# Designing a minibinder for an ASCH domain-containing protein

The target is an ASCH domain-containing protein from a Thermoprotei archaeon.

Target sequence: MIAMTGSDLKIIRLGKVLCIKKKYLKLIFSGKKTTTIRRGIIKPKHRRVYLHSGGKIVGELEIKSVKYLTVKDLTERDARKDGFENKEELLDGLKKFYPDLNEDDYITILEFKLVK

Starting binder sequence: DLLRLLRRIYRMIKRWDDSDKRRIRRYLRRARRLLRRLARRRGFSLMEVWDFLSMADFIEDKVNGGNIDNIEIAAEMMLDLIEYAQDIIRNHQ

Predicted structure:
């Protein structure tokens, strides 16, 4: 775990809605995906968030933990909890959204539980 | 200019008048265009753009619903959207 300090941290506040690509919903509802990963320092304002996908609310999540680390610190277990078979697949997925992703970039792992 | 537009949209939703529905939707479309243009200039990630657009779509869906409950949700989400825009703009200065 990395201690977060300094004024250069790229903080993004997460409001009442967490948006997730429709293609990952099956993994969330089956329990194979219990995390989502974003570049930056995501600070949730609420323990409960609506799950938004494909233009509508499809469920509700409880945020169980927030972990801050760098890309290079990602583990095979992190990838599996995110619904990927391995770290390489996770990194490939992340680079689709962050083509300039760097090993030293700070990332946030939000762990959640489906409430309904 | 994007933030000013978003704040205007918020005020229109808070003060909800049925005759403003079409105008609010038009302003939300303009906000999406301004965000995309700003993203190209400042280098917002695809995820940051996608998250903004998704929240704007949700807000527009609630505005289309038009009833008291939907409008209250749209207003709350507009505050979240403004806050999010502030964060990504600041992070890409």
């Amino acid at each position: 775990m990395i201690a977060m300090t300094g004024s250069d941290l790229k903080i993004i506040r997460l409001g009442k809605v967490l948006c997730i690509k429709k293609k990952y919903l099956k993994l969330i509802f089956s329990g194979k995906k219990t995390t989502t990963i974003r570049r930056g320092i995501i600070k949730p304002k609420h323990r409960r968030v609506y799950l938004h996908s494909g233009g509508k609310i499809v469920g509700e999540l409880e945020i169980k933990s927030v972990k801050y680390l760098t890309v290079k610190d990602l583990t095979e277990r992190d990838a599996r909890k995110d619904g990927f078979e391995n770290k390489e697949e996770l990194l490939d997925g992340l680079k689709k959204f962050y083509p300039d992703l760097n090993e030293d970039d700070y990332i946030t792992i939000l762990e959640f539980k489906l409430v309904k | 200019d994007l933030l000013r537009l978003l704040r205007r949209i918020y005020r229109m939703i808070k003060r909800w008048d049925d005759s403003d529905k079409r105008r609010i939707r038009r302003y939300l479309r303009r906000a999406r265009r301004l965000l995309r243009r700003l993203a190209r200039r400042r280098g917002f990630s695809l995820m940051e753009v996608w998250d903004f657009l998704s929240m704007a779509d949700f807000i527009e869906d609630k505005v289309n619903g038009g009833n008291i409950d939907n409008i209250e949700i749209a207003a709350e989400m507009m505050l979240d959207l403004i806050e999010y825009a502030q964060d990504i703009i600041r992070n890409h200065q």

Nothing here is measured: every structure and every effect on binding is a computed prediction.

## 1. L46R, D61G and E83G

Binder L46 lies against target F97, their backbones hydrogen bonded. D61 has no lasting contact, and E83 forms salt bridges with target R13 and K45. What do these replacements do to predicted affinity?

They reduce it sharply, so the starting design remains the incumbent, the best so far. R46 keeps the F97 contacts, while G83 offers only a backbone hydrogen bond to R13. Lost charge pairing may contribute, as may placing flexible glycines in helices 3 and 4.

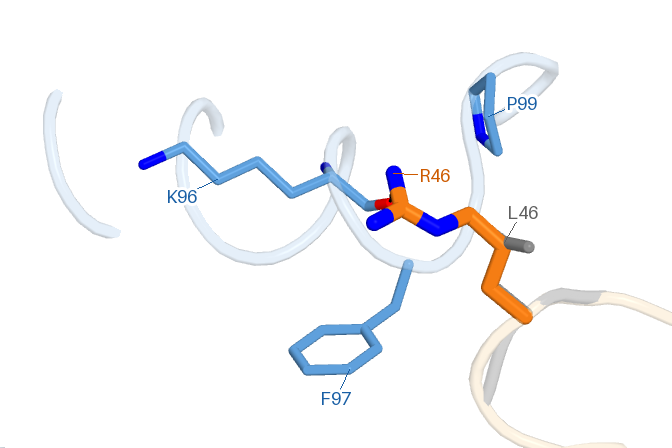
L46R near target K96, F97 and P99, with the old side chain gray, the new one orange and target residues blue. Here and below, any dashes link polar atoms that lie close in one sampled model; a bond that most other predictions lack is treated as absent in the text.

## 2. L46M and D87I

Binder L46 meets target F97. D87, on helix 4, rests against target I12 and holds R13 by a salt bridge and a hydrogen bond to its backbone. What's the verdict on this pair?

Unfavourable, with far weaker predicted binding and no reliable placement of the binder. Isoleucine can make neither polar interaction, so D87I is the likelier cause, though it is not isolated.

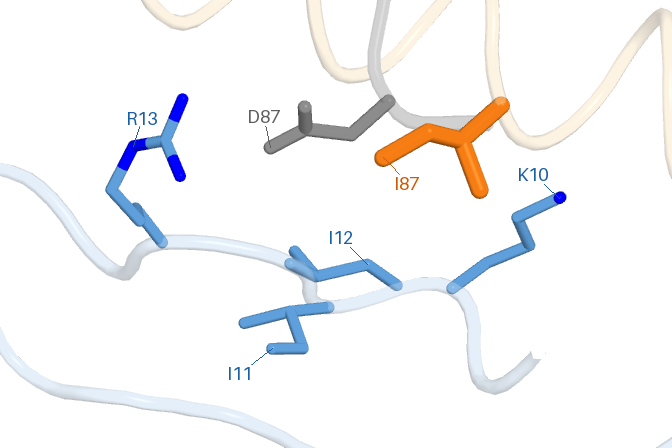
D87I beside target K10, I11, I12 and R13.

## 3. Y10H, D57E and K62R

Binder Y10 is on helix 1, and D57 and K62 are on helix 3. None touches the target consistently. Should these replacements be carried forward?

They look optional: predicted binding is about the same, and the incumbent stays. E57 just grazes target G55, while H10 and R62 find no partner, so the interface hardly changes.

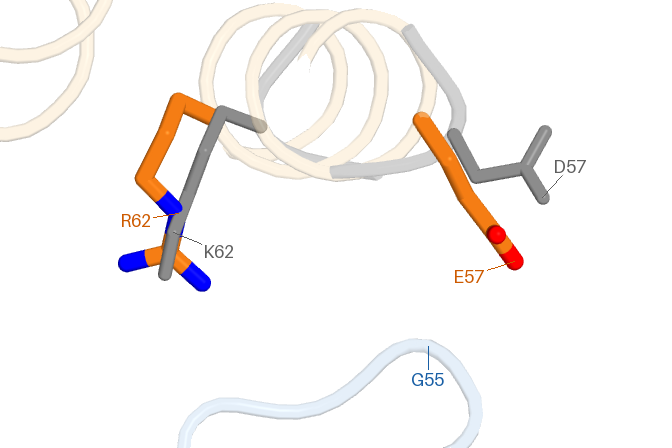
D57E and K62R, shown with target G55.

## 4. D80Y and D87Y

Binder D80 sits against target G15 and hydrogen bonds to the backbone of K16. D87 engages target I12 and R13. Are tyrosines here expected to enhance or reduce affinity?

They are expected to reduce it greatly, and the model cannot settle on a bound arrangement. Bulky neutral rings probably suit this basic stretch, with its exposed backbone, less well than compact carboxylates do.

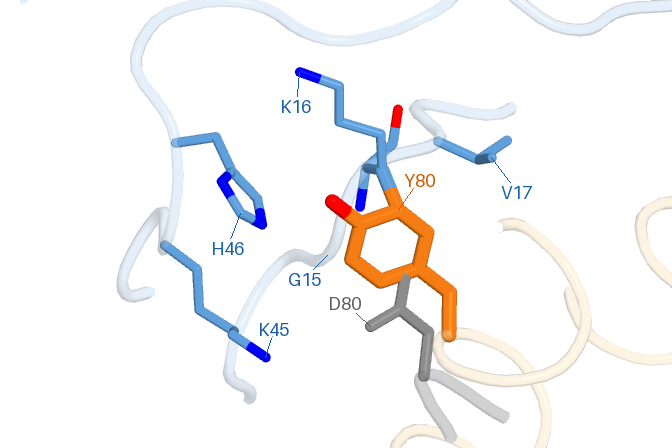
D80Y among target G15, K16, V17, K45 and H46.

## 5. D51L, D80Y and D87Y

Binder D51, on helix 3, forms a salt bridge with target R38, while D80 and D87 bond to the target backbone at K16 and R13. Does this variant outperform the incumbent?

No, it is predicted to underperform badly, again without a dependable docking position. The tyrosines have this effect without D51L, so the leucine evidently brings no rescue, and its own cost is unknown.

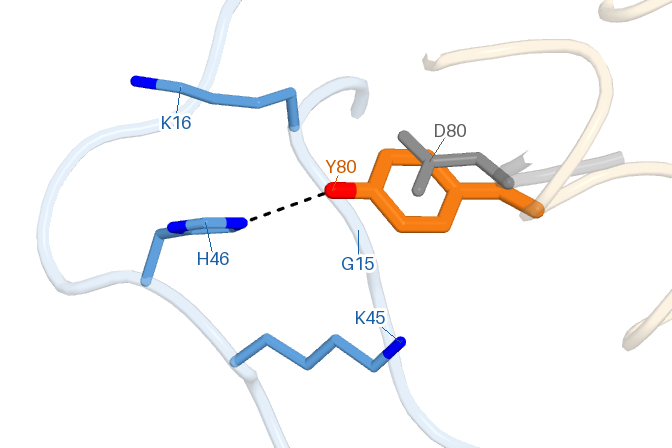
D80Y with target G15, K16, K45 and H46.

## 6. M55L, E83V and I88N

Binder M55 brushes target C19, I88 brushes target I12, and E83 pairs with target R13 and K45. Is binding preserved, improved or reduced?

It is reduced in the prediction. L55 nestles against V17 and C19, and N88 still skims I12. V83 touches R13 but makes no salt bridge. That loss may outweigh the new packing, and valine and asparagine are also poor helix formers.

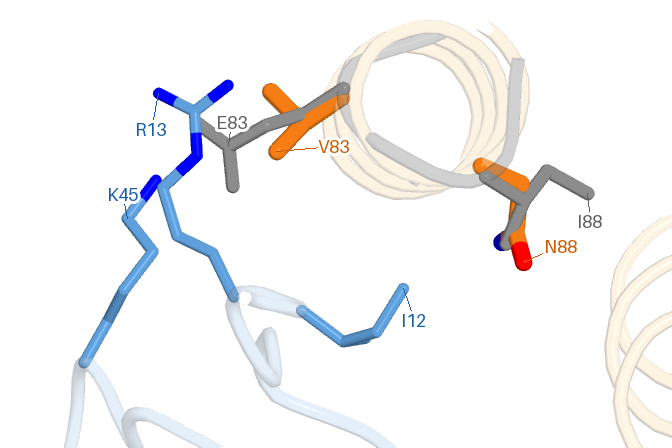
E83V and I88N near target I12, R13 and K45.

## 7. D57E and M77V

Binder D57 has no regular partner, and M77, on helix 4, leans on target V17. What happens to predicted affinity with these replacements?

It rises, and this variant becomes the incumbent. The longer E57 reaches target G55 and V77 keeps the V17 contact, although binder E83 no longer packs against target K45. A compact valine may let the helices seat better. D57E brings no gain in variant 3, which hints at M77V or the combination.

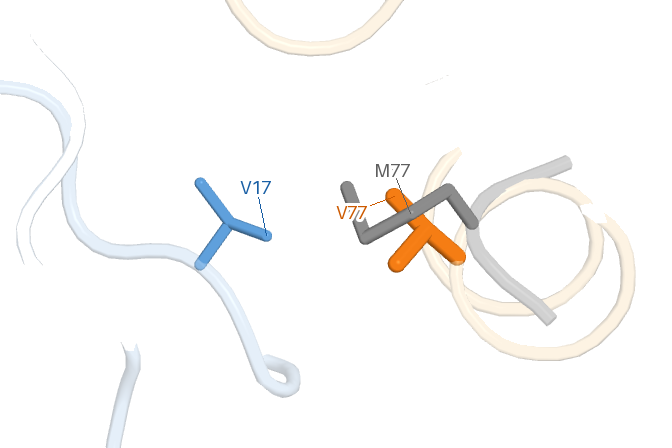
M77V next to target V17.

## 8. Y10H, D61A and K62R

In the incumbent, binder Y10 makes no contact, D61 grazes target G55, and K62 grazes target I57. How does this trio fare?

Favourably: predicted binding improves, and all three replacements enter the new incumbent. A61 fits against G55, R62 lies along I57, and binder E57 now reaches target G54 too. H10 remains without a partner.

Alanine favours helices and may let helix 3 approach the glycine loop without burying a charge. Y10H and K62R also appear in the neutral variant 3, which points toward D61A, though the background differs.

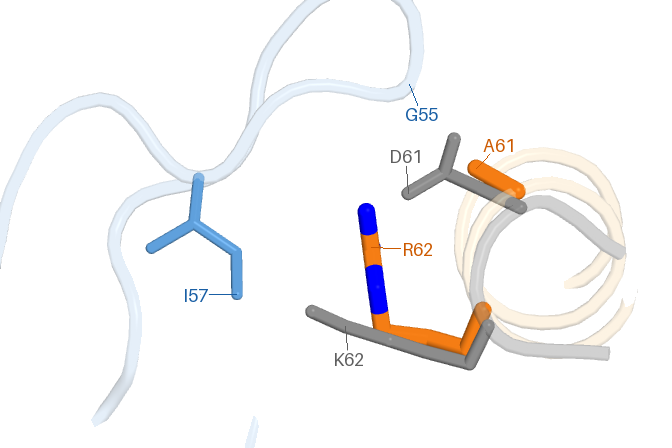
K62R and D61A facing target G55 and I57.

## 9. R29A, L46R and D69K

Binder R29, on helix 2, and D69, on helix 4, have no lasting target contacts. L46 meets target F97. Do these replacements belong in the next design?

They seem dispensable, as predicted binding barely moves, and the incumbent is kept. R46 retains the F97 contacts and adds a hydrogen bond to the backbone of target K96, while A29 and K69 touch nothing. Arginine appears tolerable at 46, which casts suspicion on the glycines in variant 1.

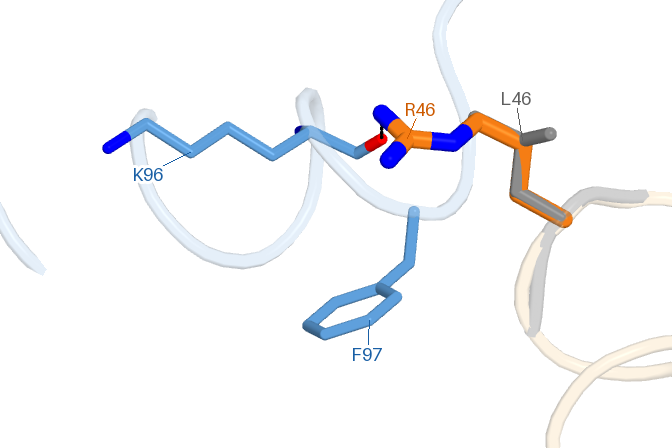
L46R beside target K96 and F97.

## 10. L46D, M47E and I88M

Binder L46 contacts target F97, M47 nestles among target R38, F97 and Y98, and I88 skims target I12. Is this set expected to strengthen or weaken binding?

It is expected to weaken it. D46 and M88 keep the old contacts, and E47 gains salt bridges to target K21 and R38 while still touching the aromatic rings. Binder N91 loses its backbone hydrogen bond to target K10. Stripping water from carboxylates beside an aromatic patch may cost more than the salt bridges return.

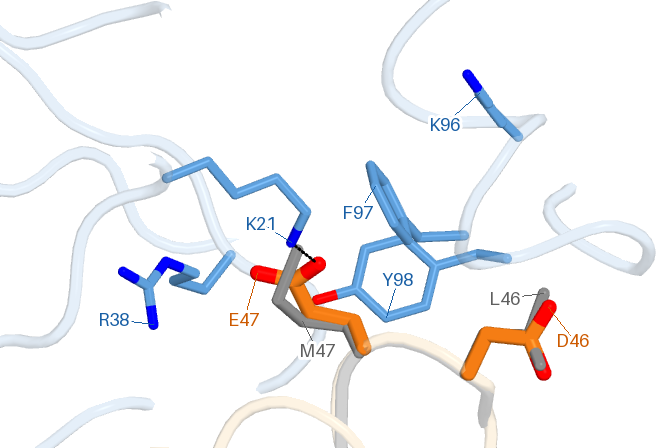
M47E and L46D near target K21, R38, K96, F97 and Y98.

## 11. L53N and M55Y

On helix 3, binder L53 has no steady partner and M55 only brushes target C19. Does this variant beat the incumbent?

No, they are predicted to perform alike, and the incumbent stands. Y55 lies against target V17 and C19 and hydrogen bonds to the V17 backbone, while N53 makes no contact. Binder S54 gains a hydrogen bond to target H52, but binder E57 leaves target G54 and G55. Gains and losses plausibly cancel.

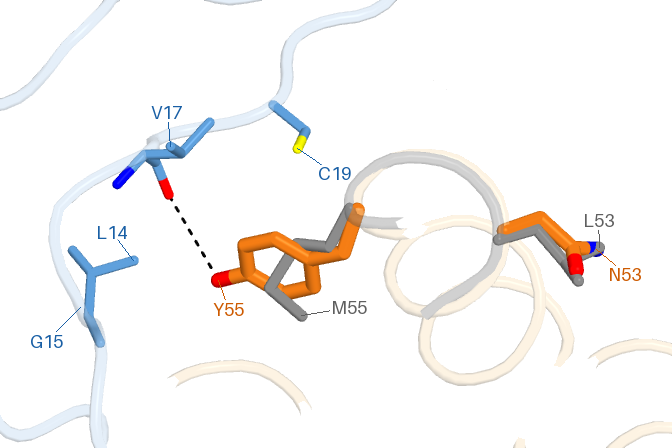
M55Y and L53N with target L14, G15, V17 and C19.

## 12. E57K, V77F and D87Q

Binder E57 covers target G54 and G55, V77 meets target V17, and D87 grips target I12 and R13. Does binding hold, improve or decline?

It declines steeply in the prediction. Q87 keeps the I12 contact and the hydrogen bond but loses the salt bridge. K57 touches only G55, and F77 spreads across target K16, V17 and Y50. Binder D80 gains a salt bridge to K16, yet F58, A61 and D80 each lose packing. The large ring may push the helices out of place, while lost negative charge may weaken attraction to this basic surface.

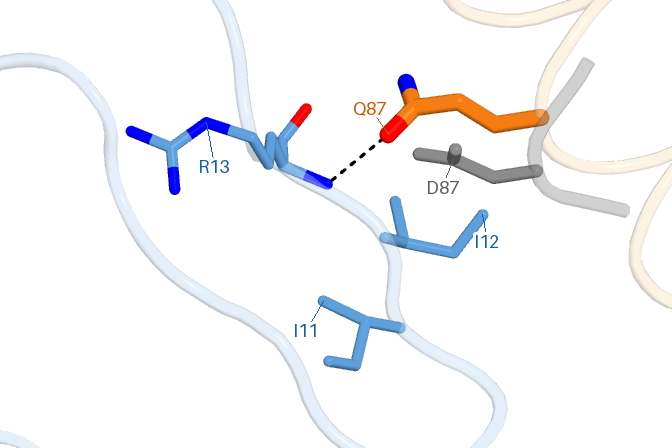
D87Q beside target I11, I12 and R13.

## 13. D51F, E83Y and D87W

Binder D51, E83 and D87 form salt bridges with target R38, K45 and R13, respectively. What do aromatic residues here do to predicted affinity?

They cut it drastically, leaving no trustworthy model of the complex. Losing all these charge pairs while adding bulk probably overwhelms the fit, though the blame cannot be divided.

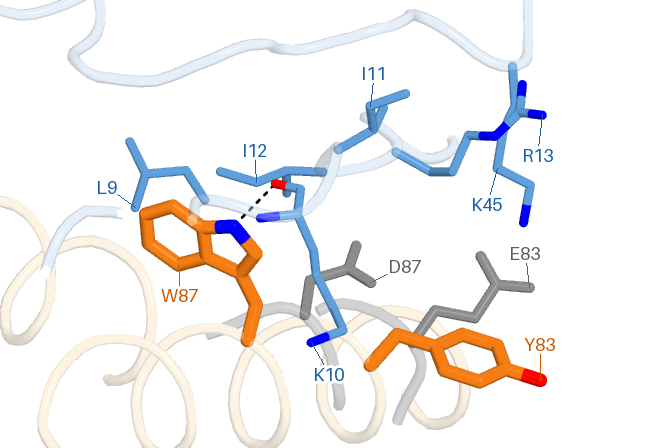
D87W and E83Y near target L9 through R13 and K45.

## 14. S45A and E48A

Binder S45, in the loop just before helix 3, touches target Y98, and E48 grazes target I12. What's the verdict on two alanines?

Unfavourable, with much weaker predicted binding. A45 still touches Y98, A48 makes no contact, and binder N91 loses its backbone hydrogen bond to target K10. These small changes do not explain so large a drop. A serine with a glutamate three residues later often caps a helix, so the pair may stabilise the start of helix 3.

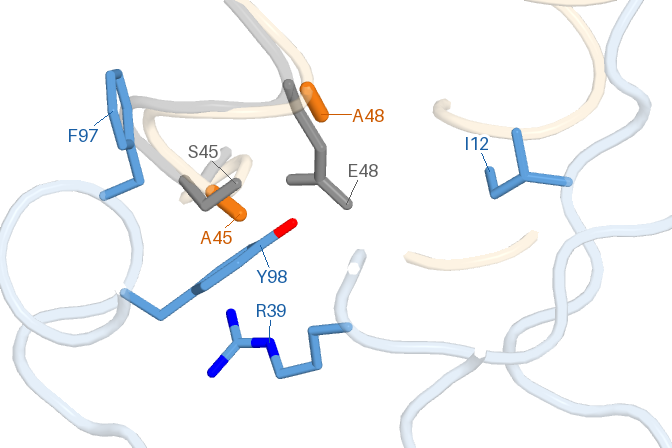
S45A and E48A with target I12, R39, F97 and Y98.

## 15. D51Y and E83S

Binder D51 pairs with target R38, while E83 rests on target R13 and pairs with K45. Are these replacements worth adopting?

They are optional: predicted binding seems unaffected, so the incumbent remains. Y51 lies against target C19 and R38 and hydrogen bonds to the backbone of V17 and C19. S83 makes a backbone hydrogen bond to R13, and binder S54 bonds to target H52. These contacts apparently offset the lost salt bridges, so neither acid seems indispensable.

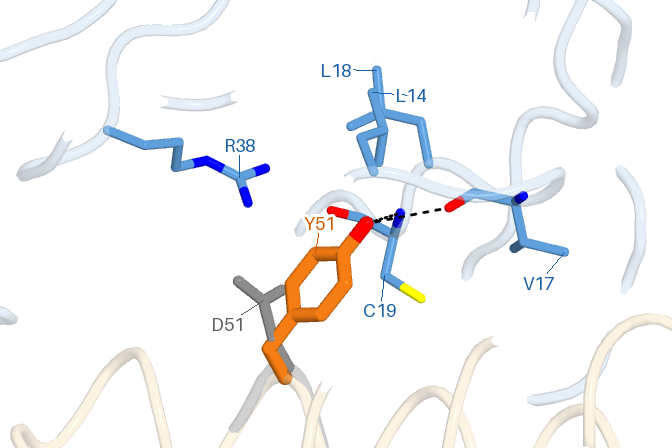
D51Y among target L14, V17, L18, C19 and R38.

## 16. F58A and R90V

Binder F58 sits against target V17, H52 and I57. R90 hydrogen bonds to the backbone of target I11, close to the like-charged R13. Is this pair expected to raise or lower affinity?

It is expected to lower it greatly. A58 reaches only H52, and binder E57 and A61 lose contact with target G54 and G55, respectively. V90 makes a backbone hydrogen bond to target K10, while binder N91 loses its own. Removing the ring probably leaves a hydrophobic gap that relief of charge repulsion cannot repay, though R90V may also cost something.

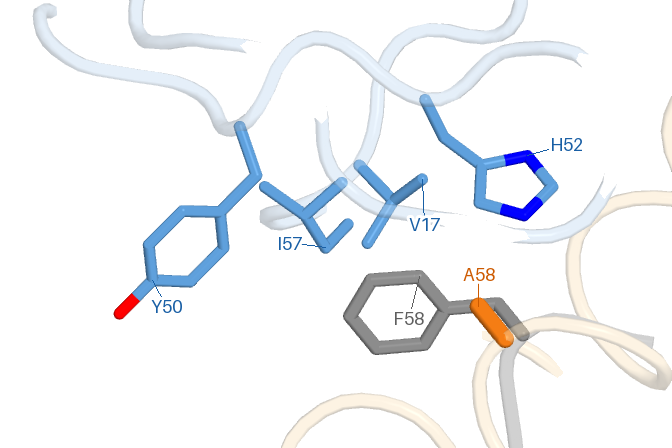
F58A facing target V17, Y50, H52 and I57.

## 17. E76I and D80G

Binder E76 forms a salt bridge with target K16. D80 touches target G15, bonds to the K16 backbone and pairs with K45. Does this variant do better than the incumbent?

No, it is predicted to do worse. I76 still touches K16, but G80 only grazes G15, and their polar interactions are gone. Binder M55, F58 and E83 pick up contacts with target V17, Y50 and R13, respectively. These apparently cannot make up for the missing acids and a glycine within helix 4.

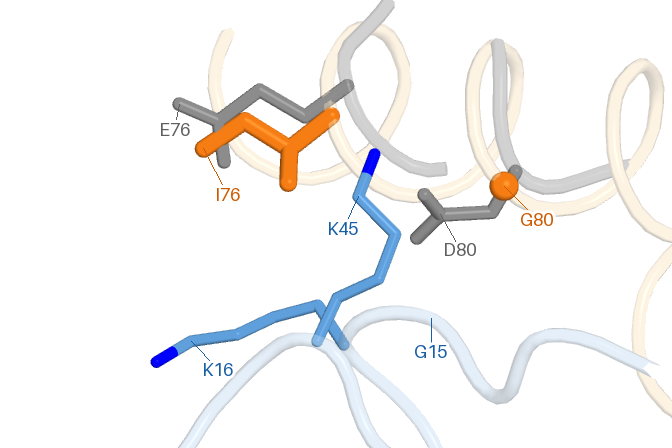
D80G and E76I beside target G15, K16 and K45.

## 18. E57L and A61V

Binder E57 lies across target G54 and G55, and A61 meets G55. Is binding preserved, improved or reduced?

It is preserved in the prediction, and the incumbent stays. L57 covers both glycines, while V61 only brushes G55. Position 57 seems to need reach more than charge, and extra bulk at 61 shows no benefit.

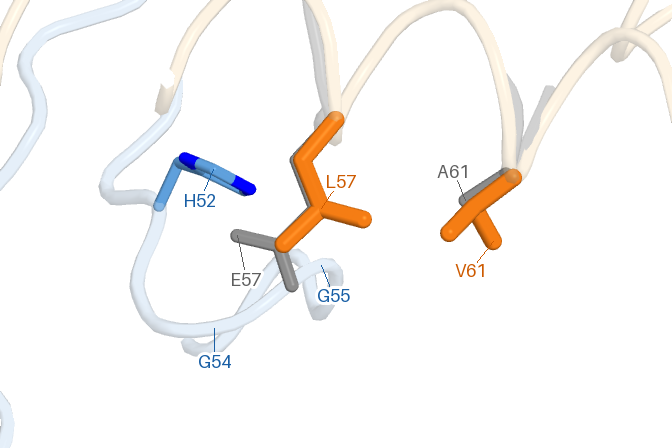
E57L and A61V near target H52, G54 and G55.

## The resulting design

The best design overall is variant 8, carrying Y10H, D57E, D61A, K62R and M77V. It has a confidently modelled interface and is predicted to bind far better than the start.

Final binder sequence: DLLRLLRRIHRMIKRWDDSDKRRIRRYLRRARRLLRRLARRRGFSLMEVWDFLSMAEFIEARVNGGNIDNIEIAAEVMLDLIEYAQDIIRNHQ

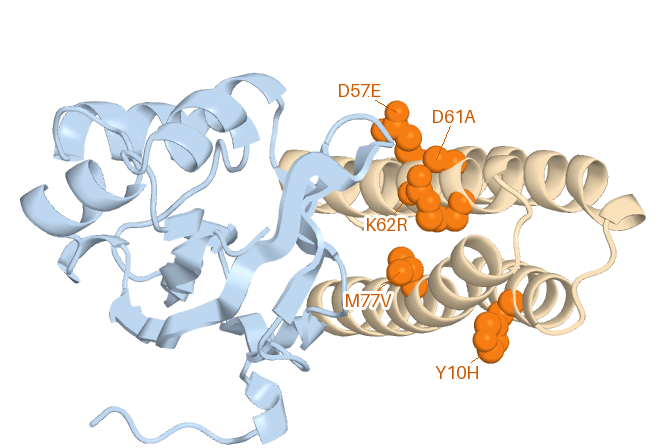
The whole final complex, with the target pale blue, the binder pale orange and side chains that differ from the start as orange spheres.

## What this target wants from a binder

Most replacements come in groups, so preferences at single positions are inferences. On helix 4, the predictions favour acids facing the target's basic residues and exposed backbone. Every variant replacing binder D87, which holds target R13, fares far worse. D80 and E76, facing target K16 and K45, also look worth keeping. Binder Y84 and N91 extend this surface to target I12 and K10, and a compact V77 suits target V17.

On helix 3, the predictions favour hydrophobic packing: binder M47 by target F97 and Y98, and F58 against target V17, H52 and I57. W50 covers target C19 through K21, though it is never varied. The target's glycine loop suits glutamate or leucine at binder position 57 and alanine at 61, with R62 alongside. Binder S45 and E48 are best kept together.

There is some latitude for arginine at binder position 46, tyrosine at 55, and D51Y paired with E83S. The predictions discourage aromatic residues at 80 and 87 together, acids at 46 and 47 together, shrinking F58, and glycines within the binding helices. Extra contacts alone do not guarantee better predicted binding.